User: How can a nanobody grip a site where exposed hydrocarbon sits among charged side chains that are costly to strip of water? The target is a nucleotidyltransferase family protein from Faecalicoccus, possibly one domain of it.

Target sequence: MNKSKQIYTLDEIKQIASSVFSQYPTIQSAYLFGSYARCEATPNSDLDFLIQLVDDEFITLKKSFIVDVDLEDAFHKQVDVLTNRDLLKLRSKNIEREMILIYESLSDE

Starting nanobody: DVQLVESGGGLVQPGGSLRLSCAASESTYSKYAMAWYRQGPGEQRELVAVIKNENNTNYADSVKGRFTISRDNAKNMVYLLMSNLRPEDTAVYYCNRSENSPWGQGTQVTVSS

Backbone model:
Amino acid sequence: MNKSKQIYTLDEIKQIASSVFSQYPTIQSAYLFGSYARCEATPNSDLDFLIQLVDDEFITLKKSFIVDVDLEDAFHKQVDVLTNRDLLKLRSKNIEREMILIYESLSDE
Amino acid sequence: DVQLVESGGGLVQPGGSLRLSCAASESTYSKYAMAWYRQGPGEQRELVAVIKNENNTNYADSVKGRFTISRDNAKNMVYLLMSNLRPEDTAVYYCNRSENSPWGQGTQVTVSS
């Protein structure tokens, strides 16, 4: 079935991703980038997220893997999750220009 | 039913090498991140390596520089190359997608002189 819901809308991404990210106190905020952020997504497109950690903390190997799996389960798609540290290593200005805030933790005030 | 079959374990001396293999029964595992875990005697199972694709790997600090995770998606295989093995690497090694997925039997690695 090739309906519009096989390509997630921004509102659907925000709702689904927030249900996952809110389970992790170390995640302060998250941004969408890539083909979904550029409005170029197809049914086979991956979801690309950039997460911002509380107080610039490192994410542990286990927690990073669990987040990947939770997102894959929630979206039934491949996901790519970068941190700010990953973004600095890549030095990609395209991600910064296209990224869209989709989640922000309310508990970090 | 998804089956995960680990193999390649054995008895090696300190400083030795082993290559572990993980065969998955379903191709859907080739889409997703995979990991190797290990469980030493009387210890909790711990994550040692994660692979998403050949350019996206990560490791526990205790094995960085000594272990290499890789995969062959066409064959539904994940590998763990272990080098410079130490007695503390003695464990049953498991591959899996998540702790909520069924575990295989694992493969025993014993590092002893």
């Amino acid at each position: 079935m090739n309906k519009s819901k096989q390509i997630y809308t921004l509102d659907e991404i925000k709702q689904i991703a927030s249900s996952v990210f809110s389970q992790y106190p170390t995640i302060q905020s998250a941004y969408l980038f890539g083909s979904y952020a550029r409005c170029e997504a197809t049914p086979n497109s991956d979801l690309d997220f950039l997460i911002q950690l509380v107080d610039d903390e490192f994410i542990t190997l286990k927690k990073s893997f669990i987040v990947d799996v939770d997102l894959e389960d929630a979206f039934h798609k491949q996901v790519d999750v970068l941190t700010n540290r990953d973004l600095l290593k890549l030095r990609s200005k395209n991600i910064e220009r296209e990224m869209i805030l989709i989640y922000e933790s309310l508990s970090d005030e | 039913d998804v089956q995960l079959v680990e193999s390649g374990g054995g008895l090696v001396q300190p400083g030795g090498s082993l290559r572990l293999s993980c065969a998955a029964s379903e191709s859907t595992y080739s889409k997703y991140a995979m990991a190797w875990y290990r469980q030493g005697p009387g210890e909790q199972r711990e994550l040692v390596a994660v692979i998403k694709n050949e350019n996206n790997t990560n490791y526990a600090d205790s094995v960085k520089g000594r272990f290499t995770i890789s995969r062959d998606n066409a064959k539904n295989m994940v590998y763990l190359l272990m080098s410079n093995l130490r007695p503390e690497d003695t464990a049953v090694y498991y591959c899996n997608r998540s702790e909520n997925s069924p575990w295989g039997q694992g493969t025993q690695v014993t590092v002893s002189s």

Model: It has to cover the hydrocarbon while giving polar groups new partners. Initially, binder Ala33, Ala35, Leu47 and Val50 gather around target Phe65, while binder Arg97 pairs with target Glu72 and Asp73. Numbering runs sequentially along each chain, without an antibody scheme. Every structure and binding effect here is computed, not measured.

User: What happens with leucine in place of Tyr59 and aspartate in place of Glu99 in the binder?

Model: This mutant is far inferior by the score. Tyr59 in CDR2 only grazes target Leu61, while Glu99 in CDR3 forms a salt bridge with target Lys62. The shorter aspartate may fail to reach that lysine, but the mutant has no reliable pose to check. The starting sequence remains the working design.

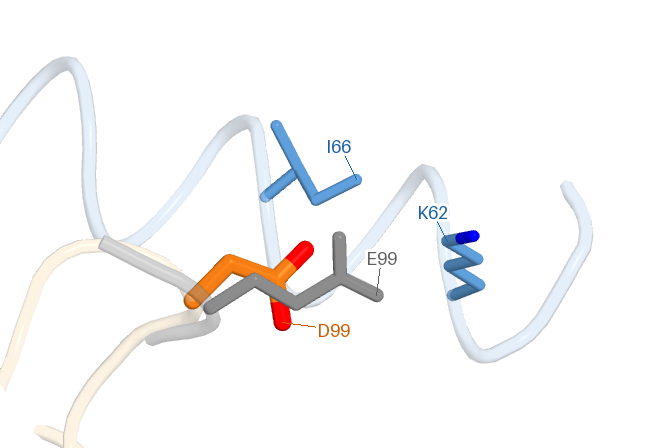
Aspartate (new, orange) in place of Glu99 (old, gray) is overlaid on the earlier pose, with target Lys62 and Ile66 in blue. These views use one predicted model apiece and draw its polar contacts as dashes; the text goes by what most predictions agree on, which may be fewer bonds.

User: What about threonine in place of Val50 and asparagine in place of Lys52, both in CDR2?

Model: They are predicted to weaken binding greatly. Val50 rests against target Leu61 and Phe65, and Lys52 hydrogen-bonds to the backbone of target Val79. The new contacts are uncertain, but a hydroxyl may suit the oily patch poorly, and asparagine lacks lysine's reach and charge.

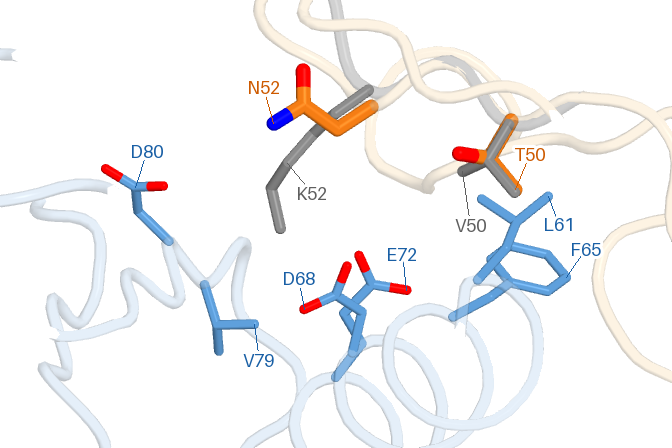
Threonine in place of Val50 and asparagine in place of Lys52 are overlaid near target Leu61, Phe65, Asp68 and Val79.

User: And isoleucine in place of Asn58, with phenylalanine in place of Asn96?

Model: The predicted effect is strongly negative. Asn58 in CDR2 lies against target Leu61, and Asn96 in CDR3 brushes target Phe65. Hydrophobic replacements look suited to such neighbours, yet no dependable pose emerges, and the old contacts do not explain why.

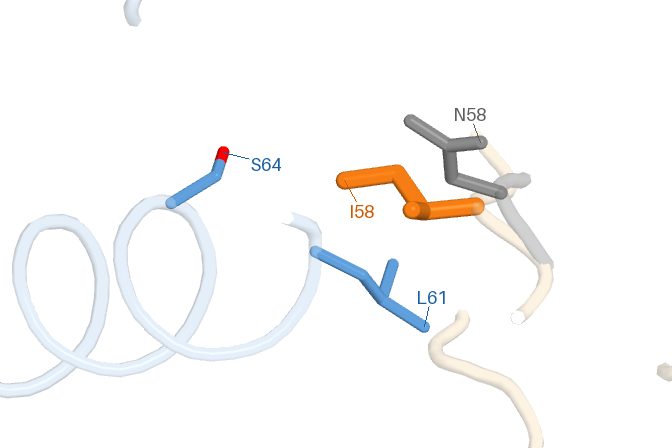
Isoleucine in place of Asn58 is superimposed beside target Leu61 and Ser64.

User: How about phenylalanine in place of Tyr32 and arginine in place of Ser98?

Model: The mutant is superior by the score and becomes the working design. In CDR1, Phe32 keeps the tyrosine's contact with target Glu72 and adds His76 and Lys77. In CDR3, Ser98 hardly reaches target Phe65 and Val69, whereas Arg98 lies against Val69 and forms salt bridges with target Asp70 and Asp73. A long cation plausibly suits this acidic helix, though either mutation could supply the gain.

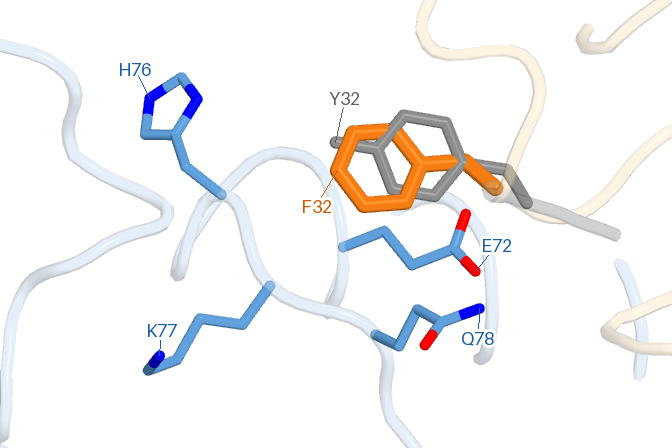
Phenylalanine in place of Tyr32 appears with target Glu72, His76, Lys77 and Gln78.

User: What follows from leucine in place of Tyr29 and aspartate in place of Asn53?

Model: Binding is predicted to weaken sharply, with no trustworthy pose. Tyr29 in CDR1 has no lasting target contact, and Asn53 in CDR2 only skims target Gln78. Those contacts explain little, although losing the ring could alter the loop's shape.

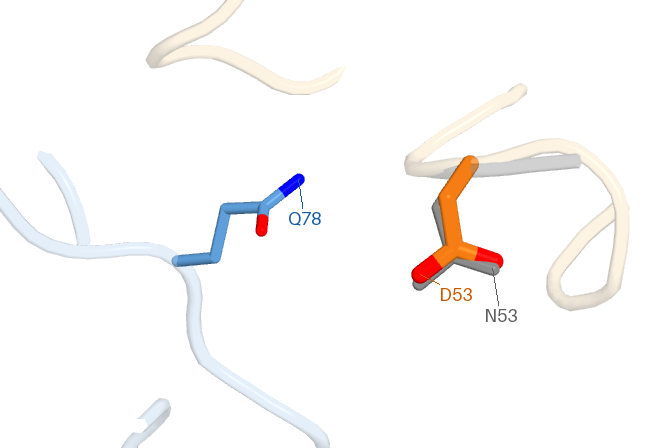
Aspartate in place of Asn53 is overlaid beside target Gln78.

User: What does histidine in place of Ala33 do?

Model: The predicted effect is about neutral, so alanine stays. This CDR1 residue touches target Phe65 and makes a backbone hydrogen bond to Glu72. Histidine keeps both and adds packing and hydrogen bonds with target Asp68 and Glu72. However, binder Lys52 switches its salt bridge from target Asp68 to Asp46, and binder Asn56 loses its hydrogen bond to target Asp80. The gains and losses may cancel.

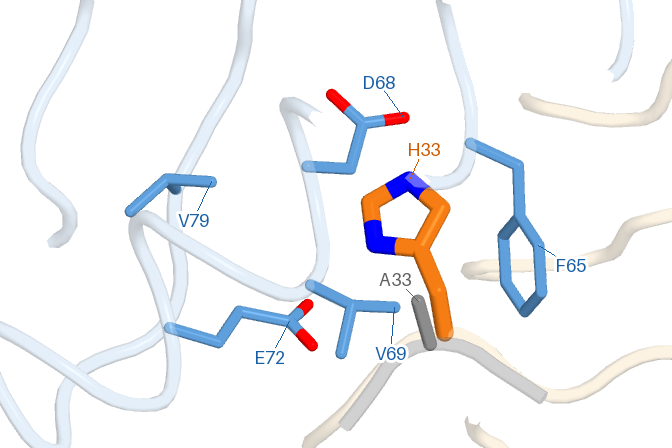
Histidine in place of Ala33 is shown with target Phe65, Asp68 and Glu72.

User: And aspartate in place of Lys31?

Model: It is predicted to strengthen binding and joins the working design. Asp31 preserves the backbone hydrogen bond to target Gln78 and now also rests against that residue. Elsewhere in CDR1, Thr28 reaches target Met1, and Phe32 reaches target Met1 and Lys3. Reversing a positive charge near Lys3 may let the loop and the target's N-terminus approach each other.

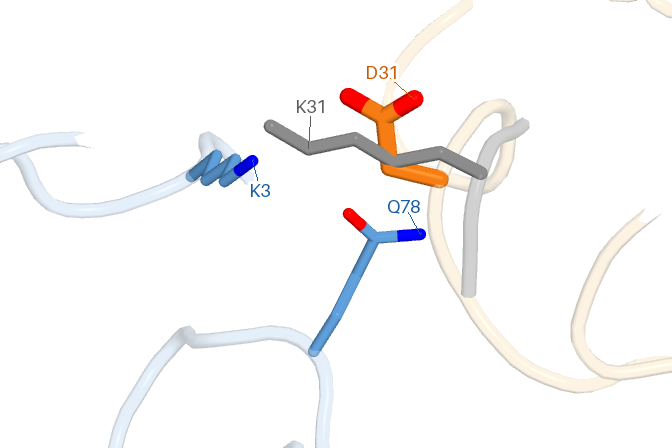
Aspartate in place of Lys31 appears with target Lys3 and Gln78.

User: What about phenylalanine in place of Tyr29 and lysine in place of Glu54?

Model: By the score, this mutant is far inferior, and its placement is uncertain. Neither Tyr29 nor Glu54, in CDR2, holds a steady contact with the target, so the interface offers no explanation.

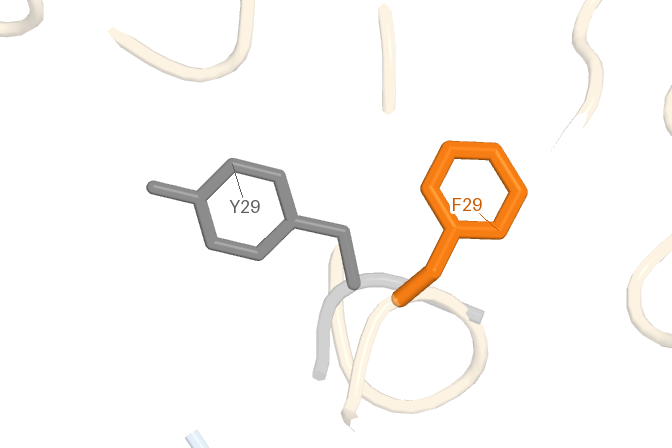
Phenylalanine in place of Tyr29 is laid onto the earlier pose, with no target residue close enough to draw.

User: How does valine in place of Ser30 fare?

Model: Predicted binding is essentially unchanged, and serine stays. Neither side chain engages the target steadily from this CDR1 position, which probably explains the indifference.

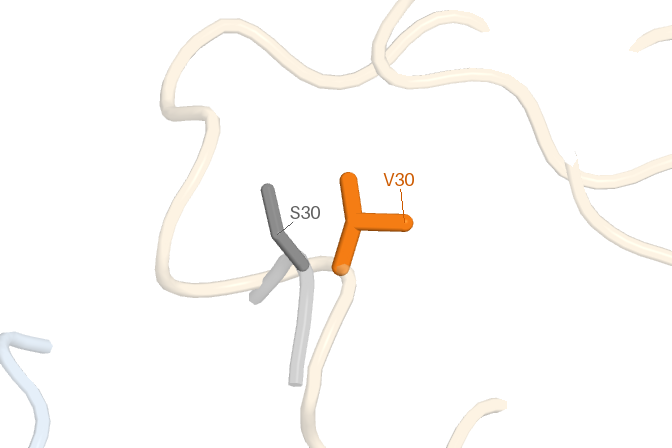
Valine in place of Ser30 is shown with no target residue in drawing range.

User: And arginine in place of Asp31, with alanine in place of Ser101?

Model: The predicted effect is negative. Arg31 retains the contacts with target Gln78, but binder Thr28 loses target Met1, and binder Phe32 loses Met1 and Lys3. Position 101 in CDR3 has no steady target contact either way. A positive charge near target Lys3 is therefore the likelier cause.

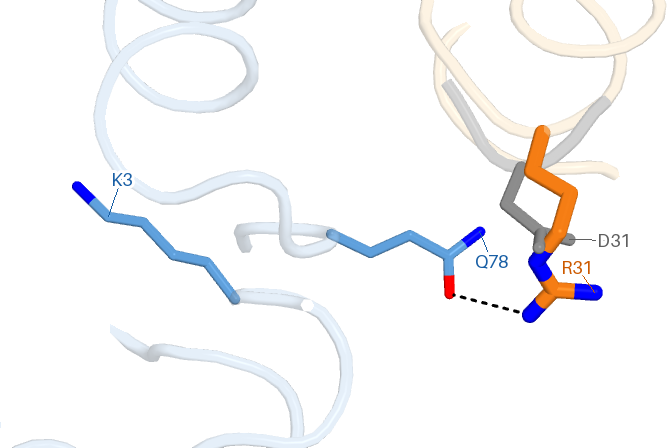
Arginine in place of Asp31 is drawn with target Lys3 and Gln78.

User: What of valine in place of Phe32 and aspartate in place of Asn96?

Model: They are predicted to weaken binding severely, leaving no reliable pose. Phe32 spans target Met1, Lys3, Glu72, His76 and Lys77, a surface valine may be too small to cover. Asp96 could also put an unpaired charge near target Phe65, which the asparagine just brushes.

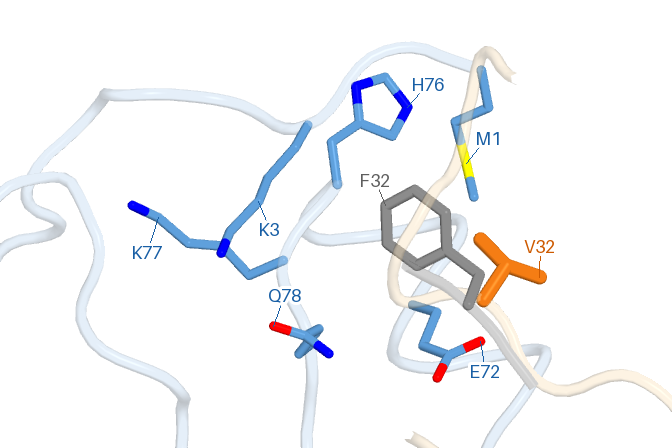
Valine in place of Phe32 is overlaid among target Met1, Lys3, Glu72, His76 and Lys77.

User: What about lysine in place of Glu54 and glutamate in place of Asn58?

Model: The predicted effect is positive, and both enter the working design. Where Glu54 has no steady partner, Lys54 forms a salt bridge with target Asp80. Glu58 keeps the contact with target Leu61 and adds a hydrogen bond to Ser64. Binder Asp31 trades its backbone bond to target Gln78 for a salt bridge with Lys3, while binder Phe32 gains contact with Gln78. Binder Lys52 moves its hydrogen bond from the backbone of target Val79 to Ser64.

Better charge matching may help, but Lys54 also appears in the far inferior mutant with Phe29, so it guarantees nothing.

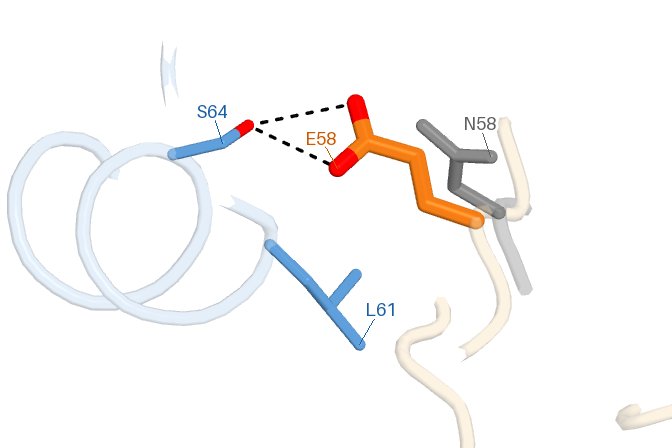
Glutamate in place of Asn58 appears with target Leu61 and Ser64.

User: And glutamate in place of Val50, with threonine in place of Asn53?

Model: That mutant is far inferior by the score and cannot be placed with confidence. Glutamate would probably bury a charge against target Leu61 and Phe65. Asn53 now hydrogen-bonds to target Asp46, Gln78, Asp80 and the Val79 backbone, a network that threonine may be unable to reproduce.

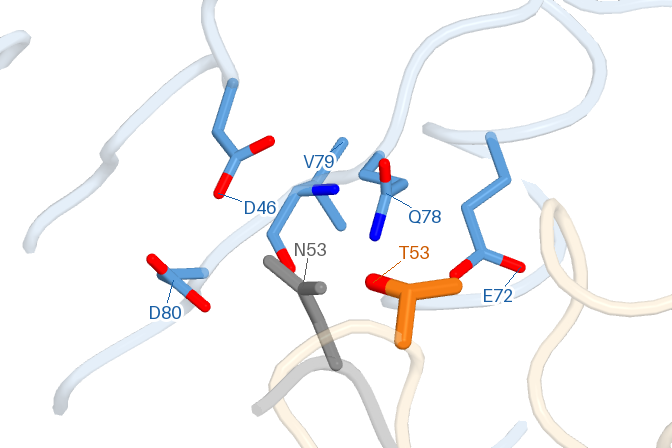
Threonine in place of Asn53 is superimposed near target Asp46, Gln78, Val79 and Asp80.

User: How about lysine in place of Asp31 and glutamine in place of Lys52?

Model: Binding is predicted to weaken greatly. Lys31 still touches target Gln78 and regains the backbone bond, but the salt bridge to target Lys3 disappears, as do binder Phe32's contacts with Met1 and Lys3. Gln52 offers target Asp68 a hydrogen bond instead of a salt bridge, and neither it nor binder Glu58 bonds to target Ser64. Lost charge pairing at either position could be responsible.

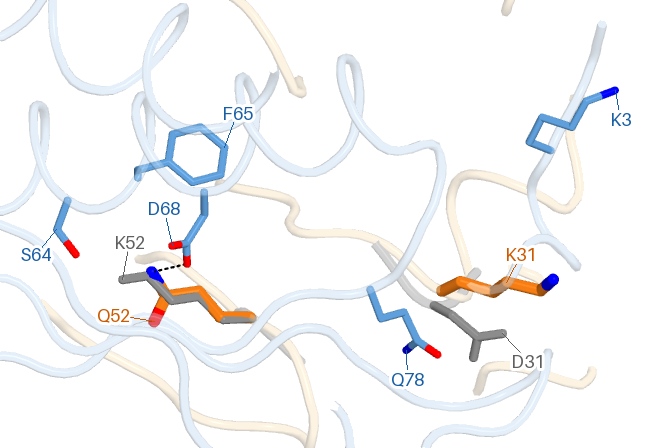
Lysine in place of Asp31 and glutamine in place of Lys52 appear with target Lys3, Ser64, Asp68 and Gln78.

User: What happens with arginine in place of Phe32 and valine in place of Asn96?

Model: The mutant is about level by the score and is not adopted. Arg32 holds target Glu72 and Lys77 but gives up Met1, Lys3 and Gln78, while Val96, like asparagine, only grazes target Phe65. Binder Tyr37 gains contact with Phe65, and binder Lys52 engages target Ser64 more fully. That may offset the lost links from binder Asp31, Asn53 and Arg98 to target Lys3, Gln78 and Val69, respectively. An aromatic ring at position 32 seems dispensable here.

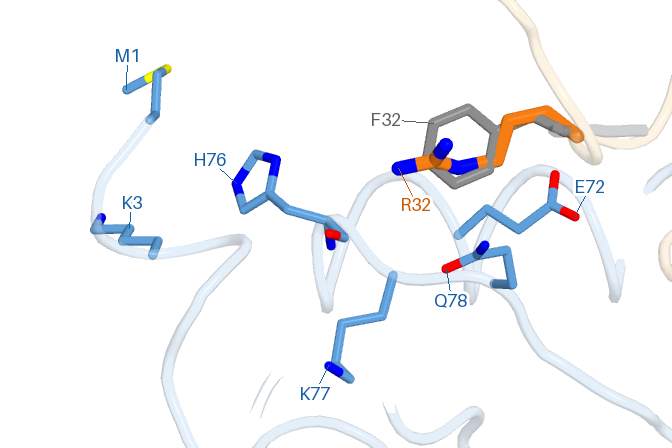
Arginine in place of Phe32 is shown with target Met1, Lys3, Glu72 and Lys77.

User: And tyrosine in place of Asn53, with valine in place of Arg97?

Model: The predicted effect is large and negative. Tyr53 lies against target Asp46, Gln78 and Val79, but keeps only the hydrogen bond to Asp46. In CDR3, Arg97 rests on target Val69 and pairs with Glu72 and Asp73, whereas Val97 scarcely reaches the helix. The tyrosine's packing apparently cannot repay the polar contacts lost at the two positions.

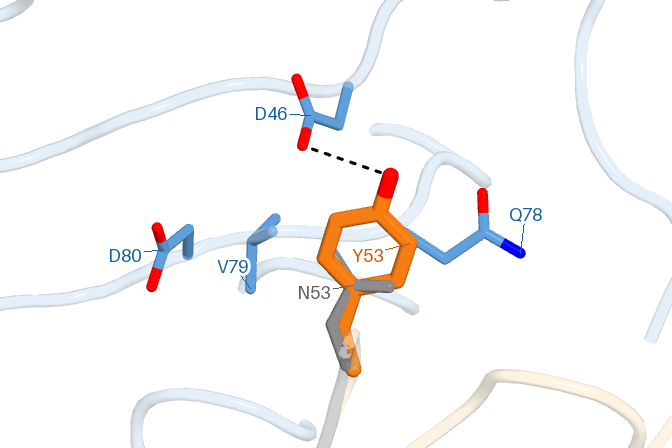
Tyrosine in place of Asn53 is drawn with target Asp46, Gln78, Val79 and Asp80.

User: What about valine in place of Thr28 and leucine in place of Arg98?

Model: This pair is far inferior by the score, with no dependable pose. Thr28 touches target Met1, which valine might also manage. Leucine could cover target Val69 but cannot replace Arg98's salt bridges to target Asp70 and Asp73, making it the stronger suspect.

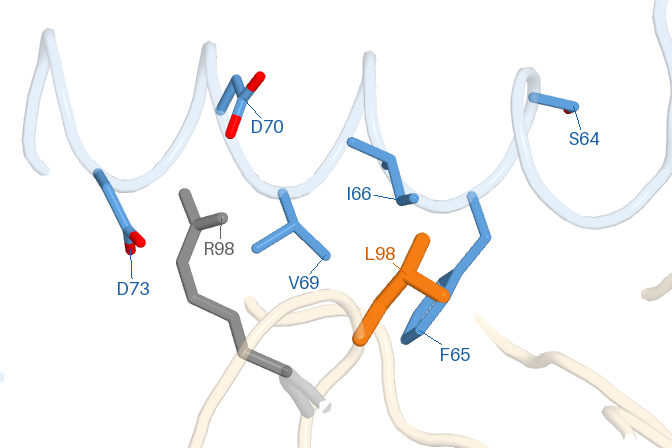
Leucine in place of Arg98 is overlaid near target Val69, Asp70 and Asp73.

User: How do glutamate in place of Val50 and asparagine in place of Lys54 fare?

Model: They are predicted to weaken binding sharply, and the new contacts are unresolved. Asparagine cannot keep Lys54's salt bridge to target Asp80, and glutamate again threatens the oily patch at target Leu61 and Phe65. Every polar replacement of Val50 fares badly, though always alongside another mutation.

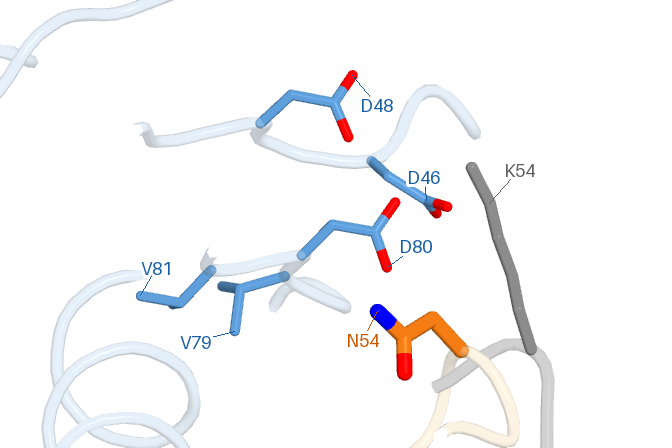
Asparagine in place of Lys54 is superimposed near target Asp46, Asp48 and Asp80.

User: And proline in place of Phe32, with glycine in place of Arg97?

Model: The predicted effect is strongly negative, and no convincing pose forms. Proline removes the ring that reaches from target Met1 to Glu72 and Lys77, and glycine removes the charge paired with target Glu72 and Asp73. Both could also distort their loops.

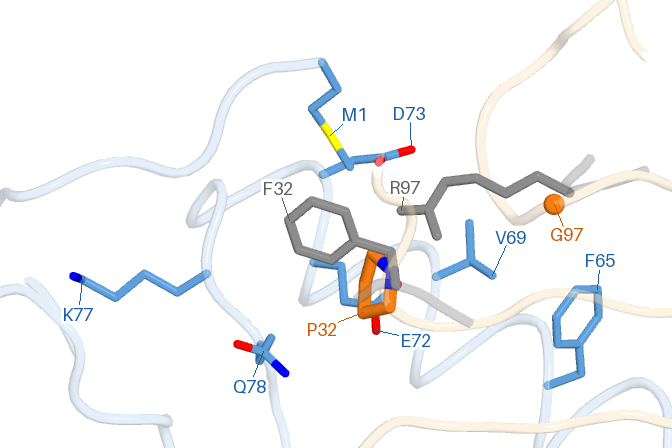
Proline in place of Phe32 and glycine in place of Arg97 are overlaid near target Met1, Val69, Glu72, Asp73 and Lys77.

User: Which design is best overall?

Model: The working design carrying Asp31, Phe32, Lys54, Glu58 and Arg98 is far superior to the start by the score, and its interface is predicted with confidence.

Final sequence: DVQLVESGGGLVQPGGSLRLSCAASESTYSDFAMAWYRQGPGEQRELVAVIKNKNNTEYADSVKGRFTISRDNAKNMVYLLMSNLRPEDTAVYYCNRRENSPWGQGTQVTVSS

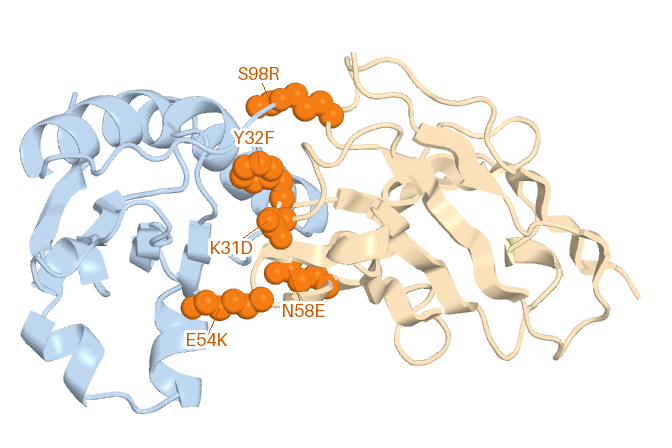
The whole complex shows the target in pale blue and the binder in pale orange, with side chains that differ from the start as orange spheres.

User: What does this target want from a binder?

Model: The predictions favor a hydrophobic centre with matched charges around it. Binder Ala33, Ala35, Leu47 and Val50 cover the patch formed by target Leu61 and Phe65. Long cations meet the acids: binder Arg97 and Arg98 face target Asp70, Glu72 and Asp73, while binder Lys52 and Lys54 face target Asp68 and Asp80. Binder Asp31 and Glu99 answer target Lys3 and Lys62. Binder Asn53 and Glu58 supply hydrogen bonds, and position 32 appears to want a large side chain.

They disfavor a cation at binder position 31, polarity at 50, small residues at 32, replacing Asn53, and removing the paired charges. Only the benefit of Asp31 is isolated by a single mutation, so the other preferences are inferences from paired mutations and modelled contacts.